The target is a DUF2922 domain-containing protein from Tissierellia.

Target sequence (residues unprefixed): MENAKLQMIFKNEEDRRVTFSVDDPKDDLTGEEVRNTMDTIVDTNVFFSAGGNIILPTGARIIRTTIEEMEI

Starting antibody Fv (heavy chain H:, light chain L:, each numbered sequentially): VH: QVQLVQSGAEVKKPGASVKVSCKGSGYDISVDVLHWVRQAPGQRLEWIGEIDADDGKPYYNQKFKGRVTLTVDISASTAYMELSSLRSEDTAVYYCARPIPELEYLNPFGVWGQGTLVTVSS VL: DVVMTQSPLSLPVTPGEPASISCRSSQSLSNSNGQNGLNWYLQKPGQSPQLLIYGASNRYSGVPDRFSGSGSGTDFTLKISRVEAEDVGVYYCMQVLGSSFTFGQGTKVEIK

Predicted structure:
């Protein structure tokens, strides 16, 4: 069984890291779709960020966790 | 499981420096933001700063700027806080803390080190 | 810096009774999206702080449901519906809106 998270990573006005996570992203998610979502997050500027507004997408990654059950 | 294990207690004289270590285990420290907090005897908790282990960039509470340096050694899975020009008021327990990864935007510290007592006396 | 003020500073309670702790900030901790930059911790005697509540009202994993948080703007409350012996310690609120994070003075809860 495999679980996946999309992490979208930004910098705010104080050059501090802000990360948003989305559970179970679709399997065929493209970099363009992710970047469009990140641009929307910056443009709407309604999300919480300590010390300043989110201003710059800096990266995105998918984290996959696999569980292998063992017979006992 | 996920743990932060700090270096042992220190006794220092005024004007000296101290370097406290915080070793992470059970997770990949290189994708983490680590925070440092202190508590003087009988006082409230006081936030010192944070370091993004991914790019090595610290952000400091202005109260400590100029005296504190935060660093990370990725290969040792260890973060460091160095405080210089120590005064008696710097006597405190120093903690490292880790925000819950999926909730970093709220910085809830879900994992704390055990604390390191630093005593500054003549 | 955002100033955080807790009351009461000392709270003796009878086991099984409710407890309520107030936390007030010098400026609003709410954004236009309804998120609150306010977290609650418990520091039991001789221990490191432990997270109880994040975002004003969300219980952290493993925290008993007798703990609840509420509030917005500048006024926040932590409630314990029925205090148990393991709940003794110092409770701290922490704001995470400002450039520097700040804590309240702490509220010492003890069994009388």

All structures and changes in binding here are predictions, not measurements.

## Mutant 1

Q: If H:D52N, H:L106A and L:Q35N were the only differences from the starting design, would binding stay the same?

A: No, it is predicted to fall sharply. Originally, H:D52 forms salt bridges with K11 and R17, while H:L106 and L:Q35 rest against F48. The mutant cannot be placed reliably, but removing a charge and trimming the side chains around F48 plausibly harms both patches.

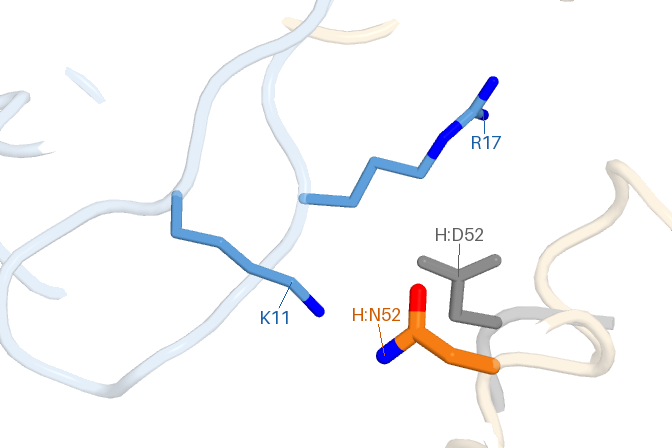
H:D52N beside K11 and R17, with the old side chain gray, the new one orange and target residues blue. Throughout, dashed lines are the polar contacts of just the one model drawn; the text follows the consensus of the predictions, so the two can differ.

## Mutant 2

Q: Do L:L97G and L:G98D do anything to binding?

A: Not really: they are predicted to be neutral and are not kept. Position L:97 loses its packing against F48 and its backbone hydrogen bond with G51, and L:D98 only grazes the target. The contacts do not explain why these losses cost so little.

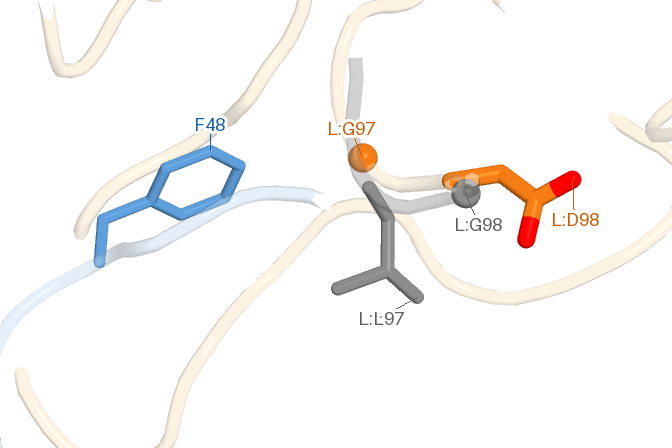
L:L97G and L:G98D with target F48.

## Mutant 3

Q: Would you expect H:E104R and L:N33F to loosen the binder's hold?

A: Yes, the modelled hold loosens. H:E104 pairs with R17 and hydrogen-bonds to T19. Arginine does neither, and probably suits the positive surroundings of R17 poorly. L:F33 gains packing against V46, but the pair is still dropped.

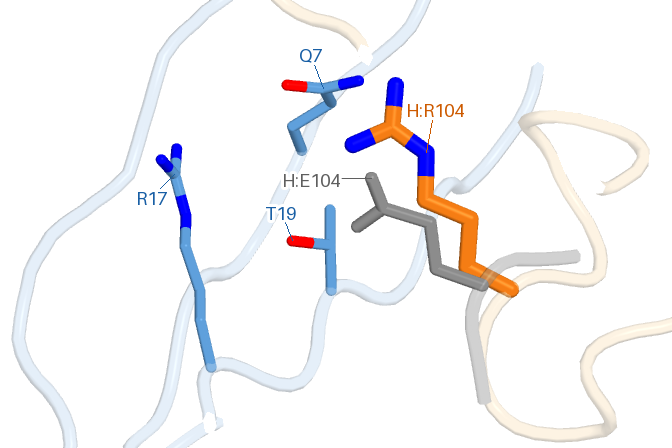
H:E104R with target Q7, R17 and T19.

## Mutant 4

Q: Up, down or flat: how do H:V31I and L:G98S affect binding?

A: Flat, by prediction, so neither is kept. Like valine, H:I31 lies against R61 and bonds to R17 through its backbone, which needs no particular side chain. L:S98 remains at the fringe of the interface.

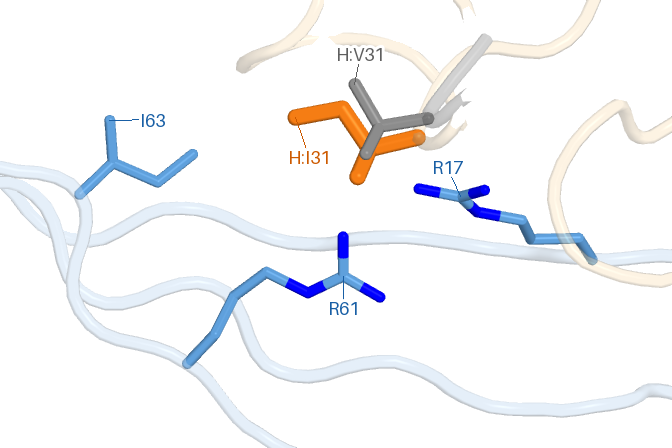
H:V31I with target R17, R61 and I63.

## Mutant 5

Q: Do L:Q35F and L:G37L weaken or strengthen the association?

A: They weaken it in the model. L:Q35 lies against F48 and hydrogen-bonds to its backbone. A phenylalanine ring cannot make that bond and only brushes F47, while the added bulk of L:L37 finds no firm contact.

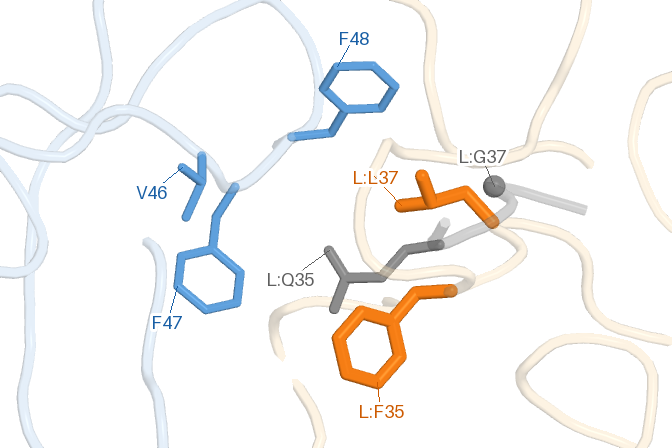
L:Q35F and L:G37L with target V46, F47 and F48.

## Mutant 6

Q: With only H:D52I and L:S99R changed, would binding remain the same?

A: No, it is expected to decrease. H:D52 normally pairs with K11 and R17, and L:S99 hydrogen-bonds to E14 and, through its backbone, R16. No trustworthy structure emerges, but losing an acid and adding a positive charge near these basic residues may be unfavorable.

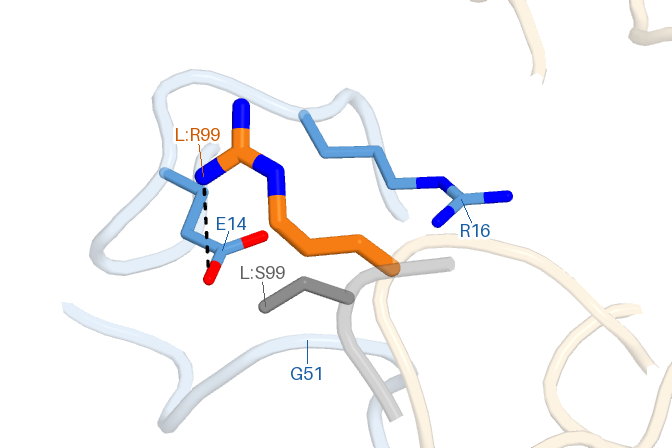
L:S99R with target E14, R16 and G51.

## Mutant 7

Q: Do H:D32T, H:L106I and L:S99M affect binding at all?

A: Yes, predicted binding weakens. H:T32 stays marginal, and H:I106 still meets F48. L:M99 replaces serine's hydrogen bond to E14 with simple packing, and H:Y59 loses its bond to E14 too. Depriving that carboxylate of polar partners is a possible cause.

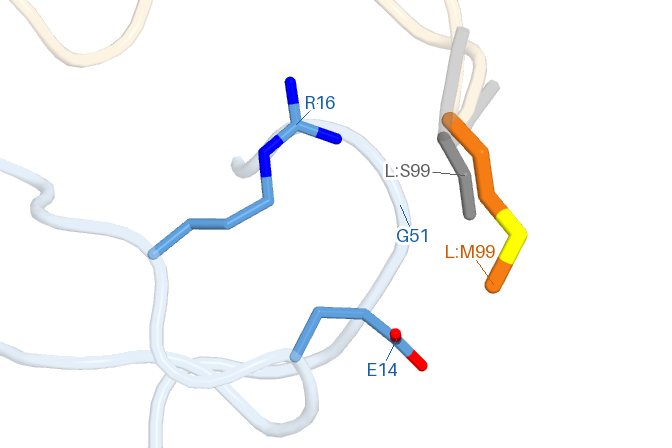
L:S99M with target E14, R16 and G51.

## Mutant 8

Q: Would you expect H:Y59H and H:P99L to loosen the hold of the starting design, still the best design so far?

A: No, the predicted hold tightens, and both mutations carry forward. H:H59 keeps tyrosine's packing against E14 and R16 and its hydrogen bond to E14, then adds a bond to R16. Histidine can both donate and accept, which may suit this acid and base pair. H:99 makes no lasting target contact as either residue, though leucine could act by changing the shape of CDR-H3.

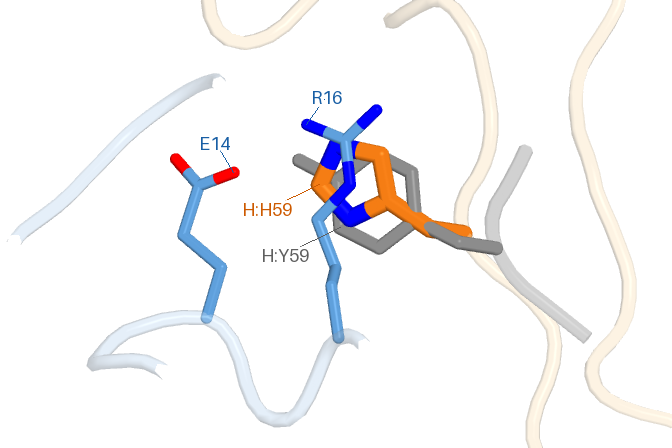
H:Y59H with target E14 and R16.

## Mutant 9

Q: Up, down or flat: where do L:N33M and L:F101W take binding from the new best design so far?

A: Far down, the prediction says. The two positions still touch V46 and A50 respectively, but H:Y105 and H:L106 come away from F48, and H:H59 loses its bond to R16. The larger tryptophan may disturb its neighbors, although its effect is not isolated.

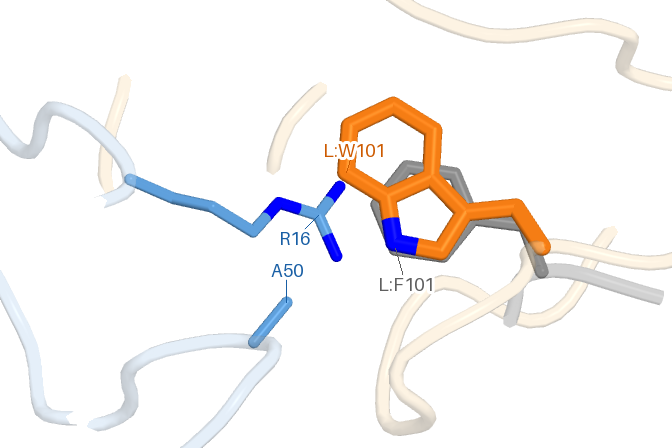
L:F101W with target R16 and A50.

## Mutant 10

Q: Do H:K57W and L:N31W weaken or strengthen the association?

A: They greatly weaken the computed association. In the best design so far, H:K57 forms a salt bridge with D15 and L:N31 hydrogen-bonds to the V46 backbone. The mutant's placement is uncertain, but bulky rings seem poor substitutes for these polar groups.

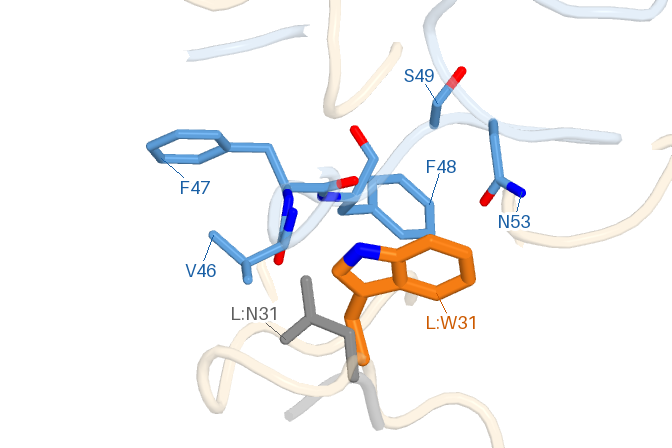
L:N31W with target V46, F47, F48, S49 and N53.

## Mutant 11

Q: If H:E102Y and L:F101L were the only differences from the best design so far, would binding hold steady?

A: No, it is predicted to drop. H:Y102 trades glutamate's salt bridge with K5 for hydrogen bonds to K5 and D23, while L:L101 scarcely reaches A50, where phenylalanine packed. The new bonds may not repay the lost charge pair and packing.

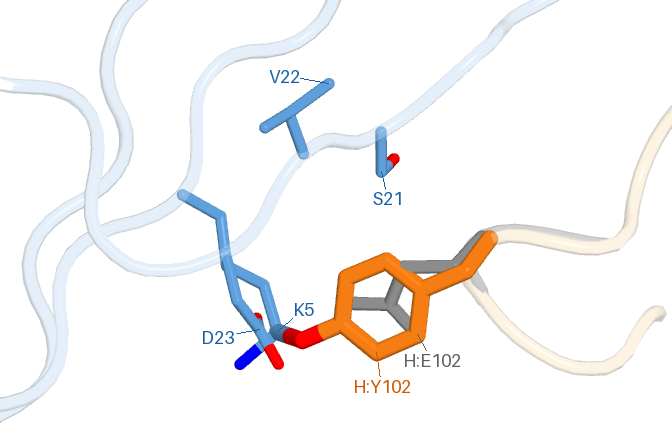
H:E102Y with target K5, S21 and D23, the old binder overlaid on the new pose.

## Mutant 12

Q: Do H:L106S and L:G37N make any difference to binding?

A: Yes, modelled binding weakens. Small, polar H:S106 gives up leucine's contact with F48, although L:N37 now reaches that residue. The binder shifts, taking H:Y105 off F20 and bringing H:E102 near the like-charged D23. Leucine may therefore help to seat the binder.

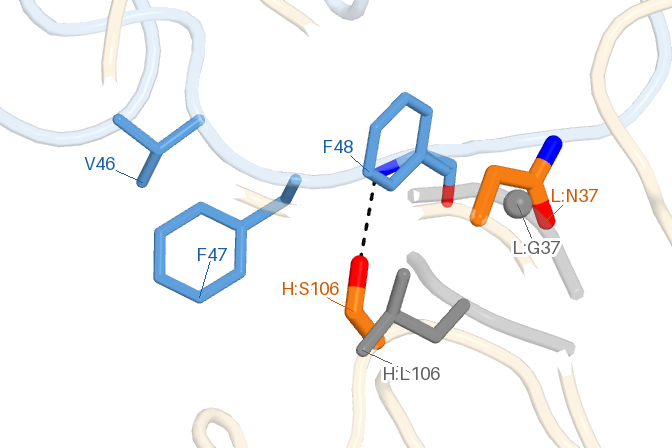
H:L106S and L:G37N with target V46, F47 and F48, the old binder overlaid on the new pose.

## Mutant 13

Q: Would you expect L:N31S and L:L97A to loosen the hold?

A: No, the computed hold tightens, and both join the best design so far. L:S31 lies against F48 instead of bonding to the V46 backbone. L:N33 now makes a backbone hydrogen bond with V46, and L:S32 packs against that valine. L:A97 retains leucine's F48 contact and G51 backbone bond. The smaller side chains may let the light chain settle more snugly against this target loop.

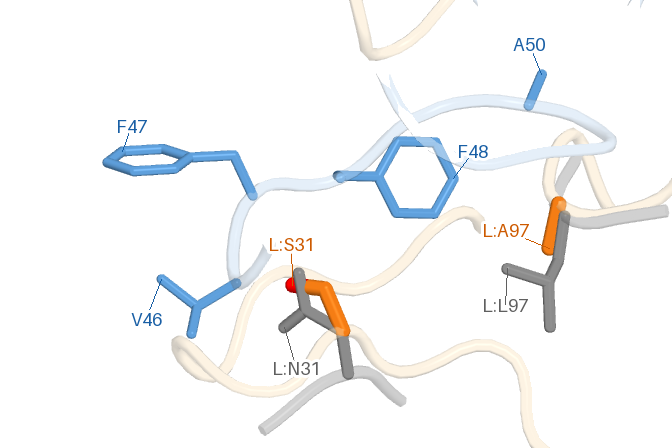
L:L97A and L:N31S with target V46, F47, F48 and A50.

## Mutant 14

Q: Up, down or flat: what do H:D52Y, L:S32R and L:G37V do to binding?

A: Steeply down, by prediction. H:Y52 bonds to the R17 backbone but forfeits the salt bridges to K11 and R17, and H:D55 also loses K11. L:R32 adds a bond to the N45 backbone and L:V37 meets F48, yet the lost charge pairing probably outweighs such gains.

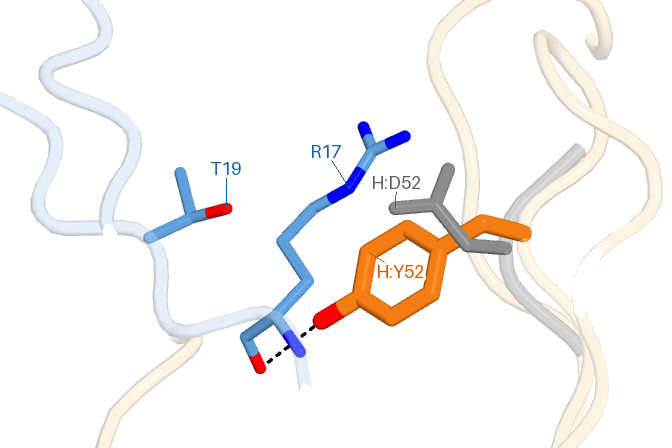
H:D52Y with target R17 and T19, the old binder overlaid on the new pose.

## Mutant 15

Q: Do H:S30Y, H:V31I and H:D54E weaken or strengthen the association?

A: They strengthen it in the model, and all three are kept. H:D54 hardly reaches R17, whereas the longer glutamate forms salt bridges with both R17 and R61. H:30 stays clear of steady contact, and H:I31 keeps its backbone bond to R17. The new bridges are a plausible explanation, but H:D54E is never tested alone.

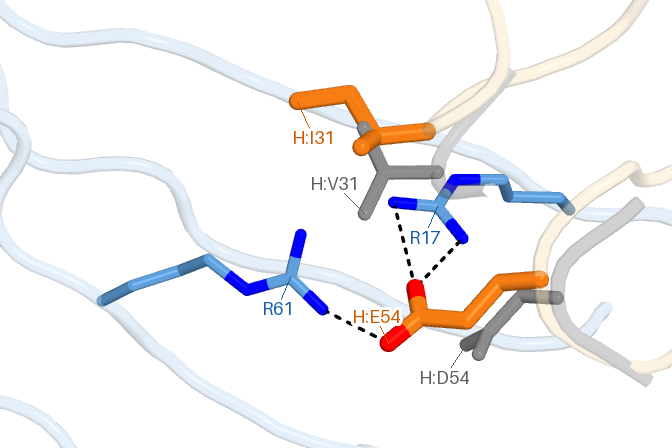
H:V31I and H:D54E with target R17 and R61.

## Mutant 16

Q: If H:H59Y and L:S31N restored two starting residues to the best design so far, would binding stay the same?

A: No, it is expected to decrease, so histidine and serine stay. H:Y59 hydrogen-bonds to E14 rather than R16. L:N31 still touches F48, but V46 loses its packing with L:S32 and its backbone-to-backbone bond with L:N33, which bonds to it differently. This suggests that at least one of H:H59 and L:S31 contributes in its own right.

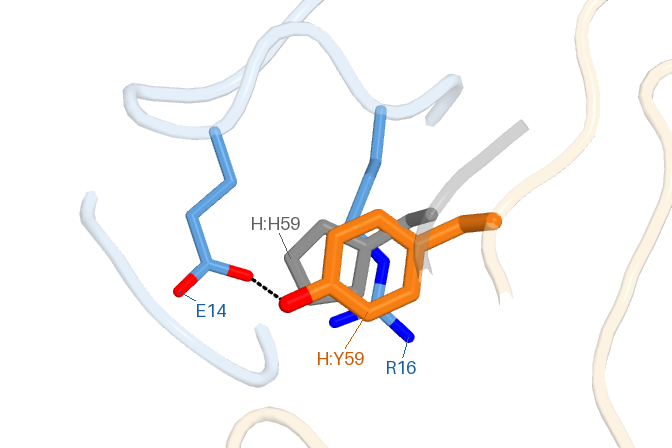
H:H59Y with target E14 and R16.

## What the predictions favor

The best design overall carries H:S30Y, H:V31I, H:D54E, H:Y59H, H:P99L, L:N31S and L:L97A. It is predicted to bind far better than the start, with moderate confidence in its modelled interface.

Final sequence: VH: QVQLVQSGAEVKKPGASVKVSCKGSGYDIYIDVLHWVRQAPGQRLEWIGEIDAEDGKPHYNQKFKGRVTLTVDISASTAYMELSSLRSEDTAVYYCARLIPELEYLNPFGVWGQGTLVTVSS VL: DVVMTQSPLSLPVTPGEPASISCRSSQSLSSSNGQNGLNWYLQKPGQSPQLLIYGASNRYSGVPDRFSGSGSGTDFTLKISRVEAEDVGVYYCMQVAGSSFTFGQGTKVEIK

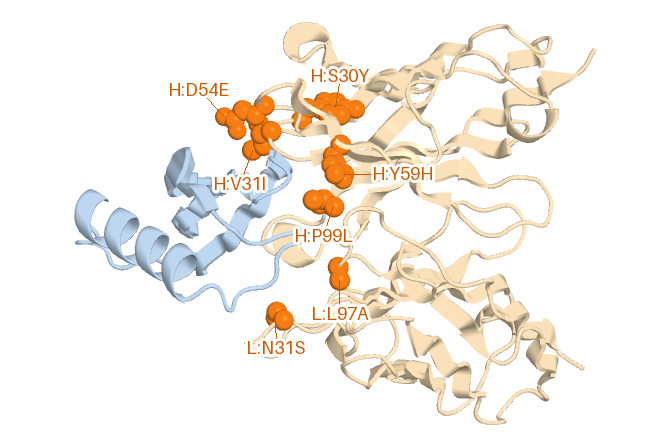
The final complex, with the target pale blue, the binder pale orange and side chains that differ from the start as orange spheres.

Against the target's basic strands, the predictions favor acidic side chains: H:E50 for R16, H:D52 for K11 and R17, H:D55 for K11, the longer H:E54 for R17 and R61, and H:E102 for K5. Nearby, they favor positive H:K57 opposite D15, and hydrogen-bonding H:H59 and L:S99 beside E14 and R16.

Around the loop bearing F48, they favor hydrophobic packing from H:Y105, H:L106, L:V96 and L:F101, supported by L:Q35. Small residues at L:31, L:37 and L:97 appear to leave room for a close fit, with backbone hydrogen bonds to V46 and G51.

Because every mutant combines mutations, single-position lessons remain inferences. Still, the predictions argue against removing the charges at H:52, H:57 or H:102, reversing the one at H:104, enlarging L:G37 or L:S99, and replacing H:L106, L:Q35 or L:F101.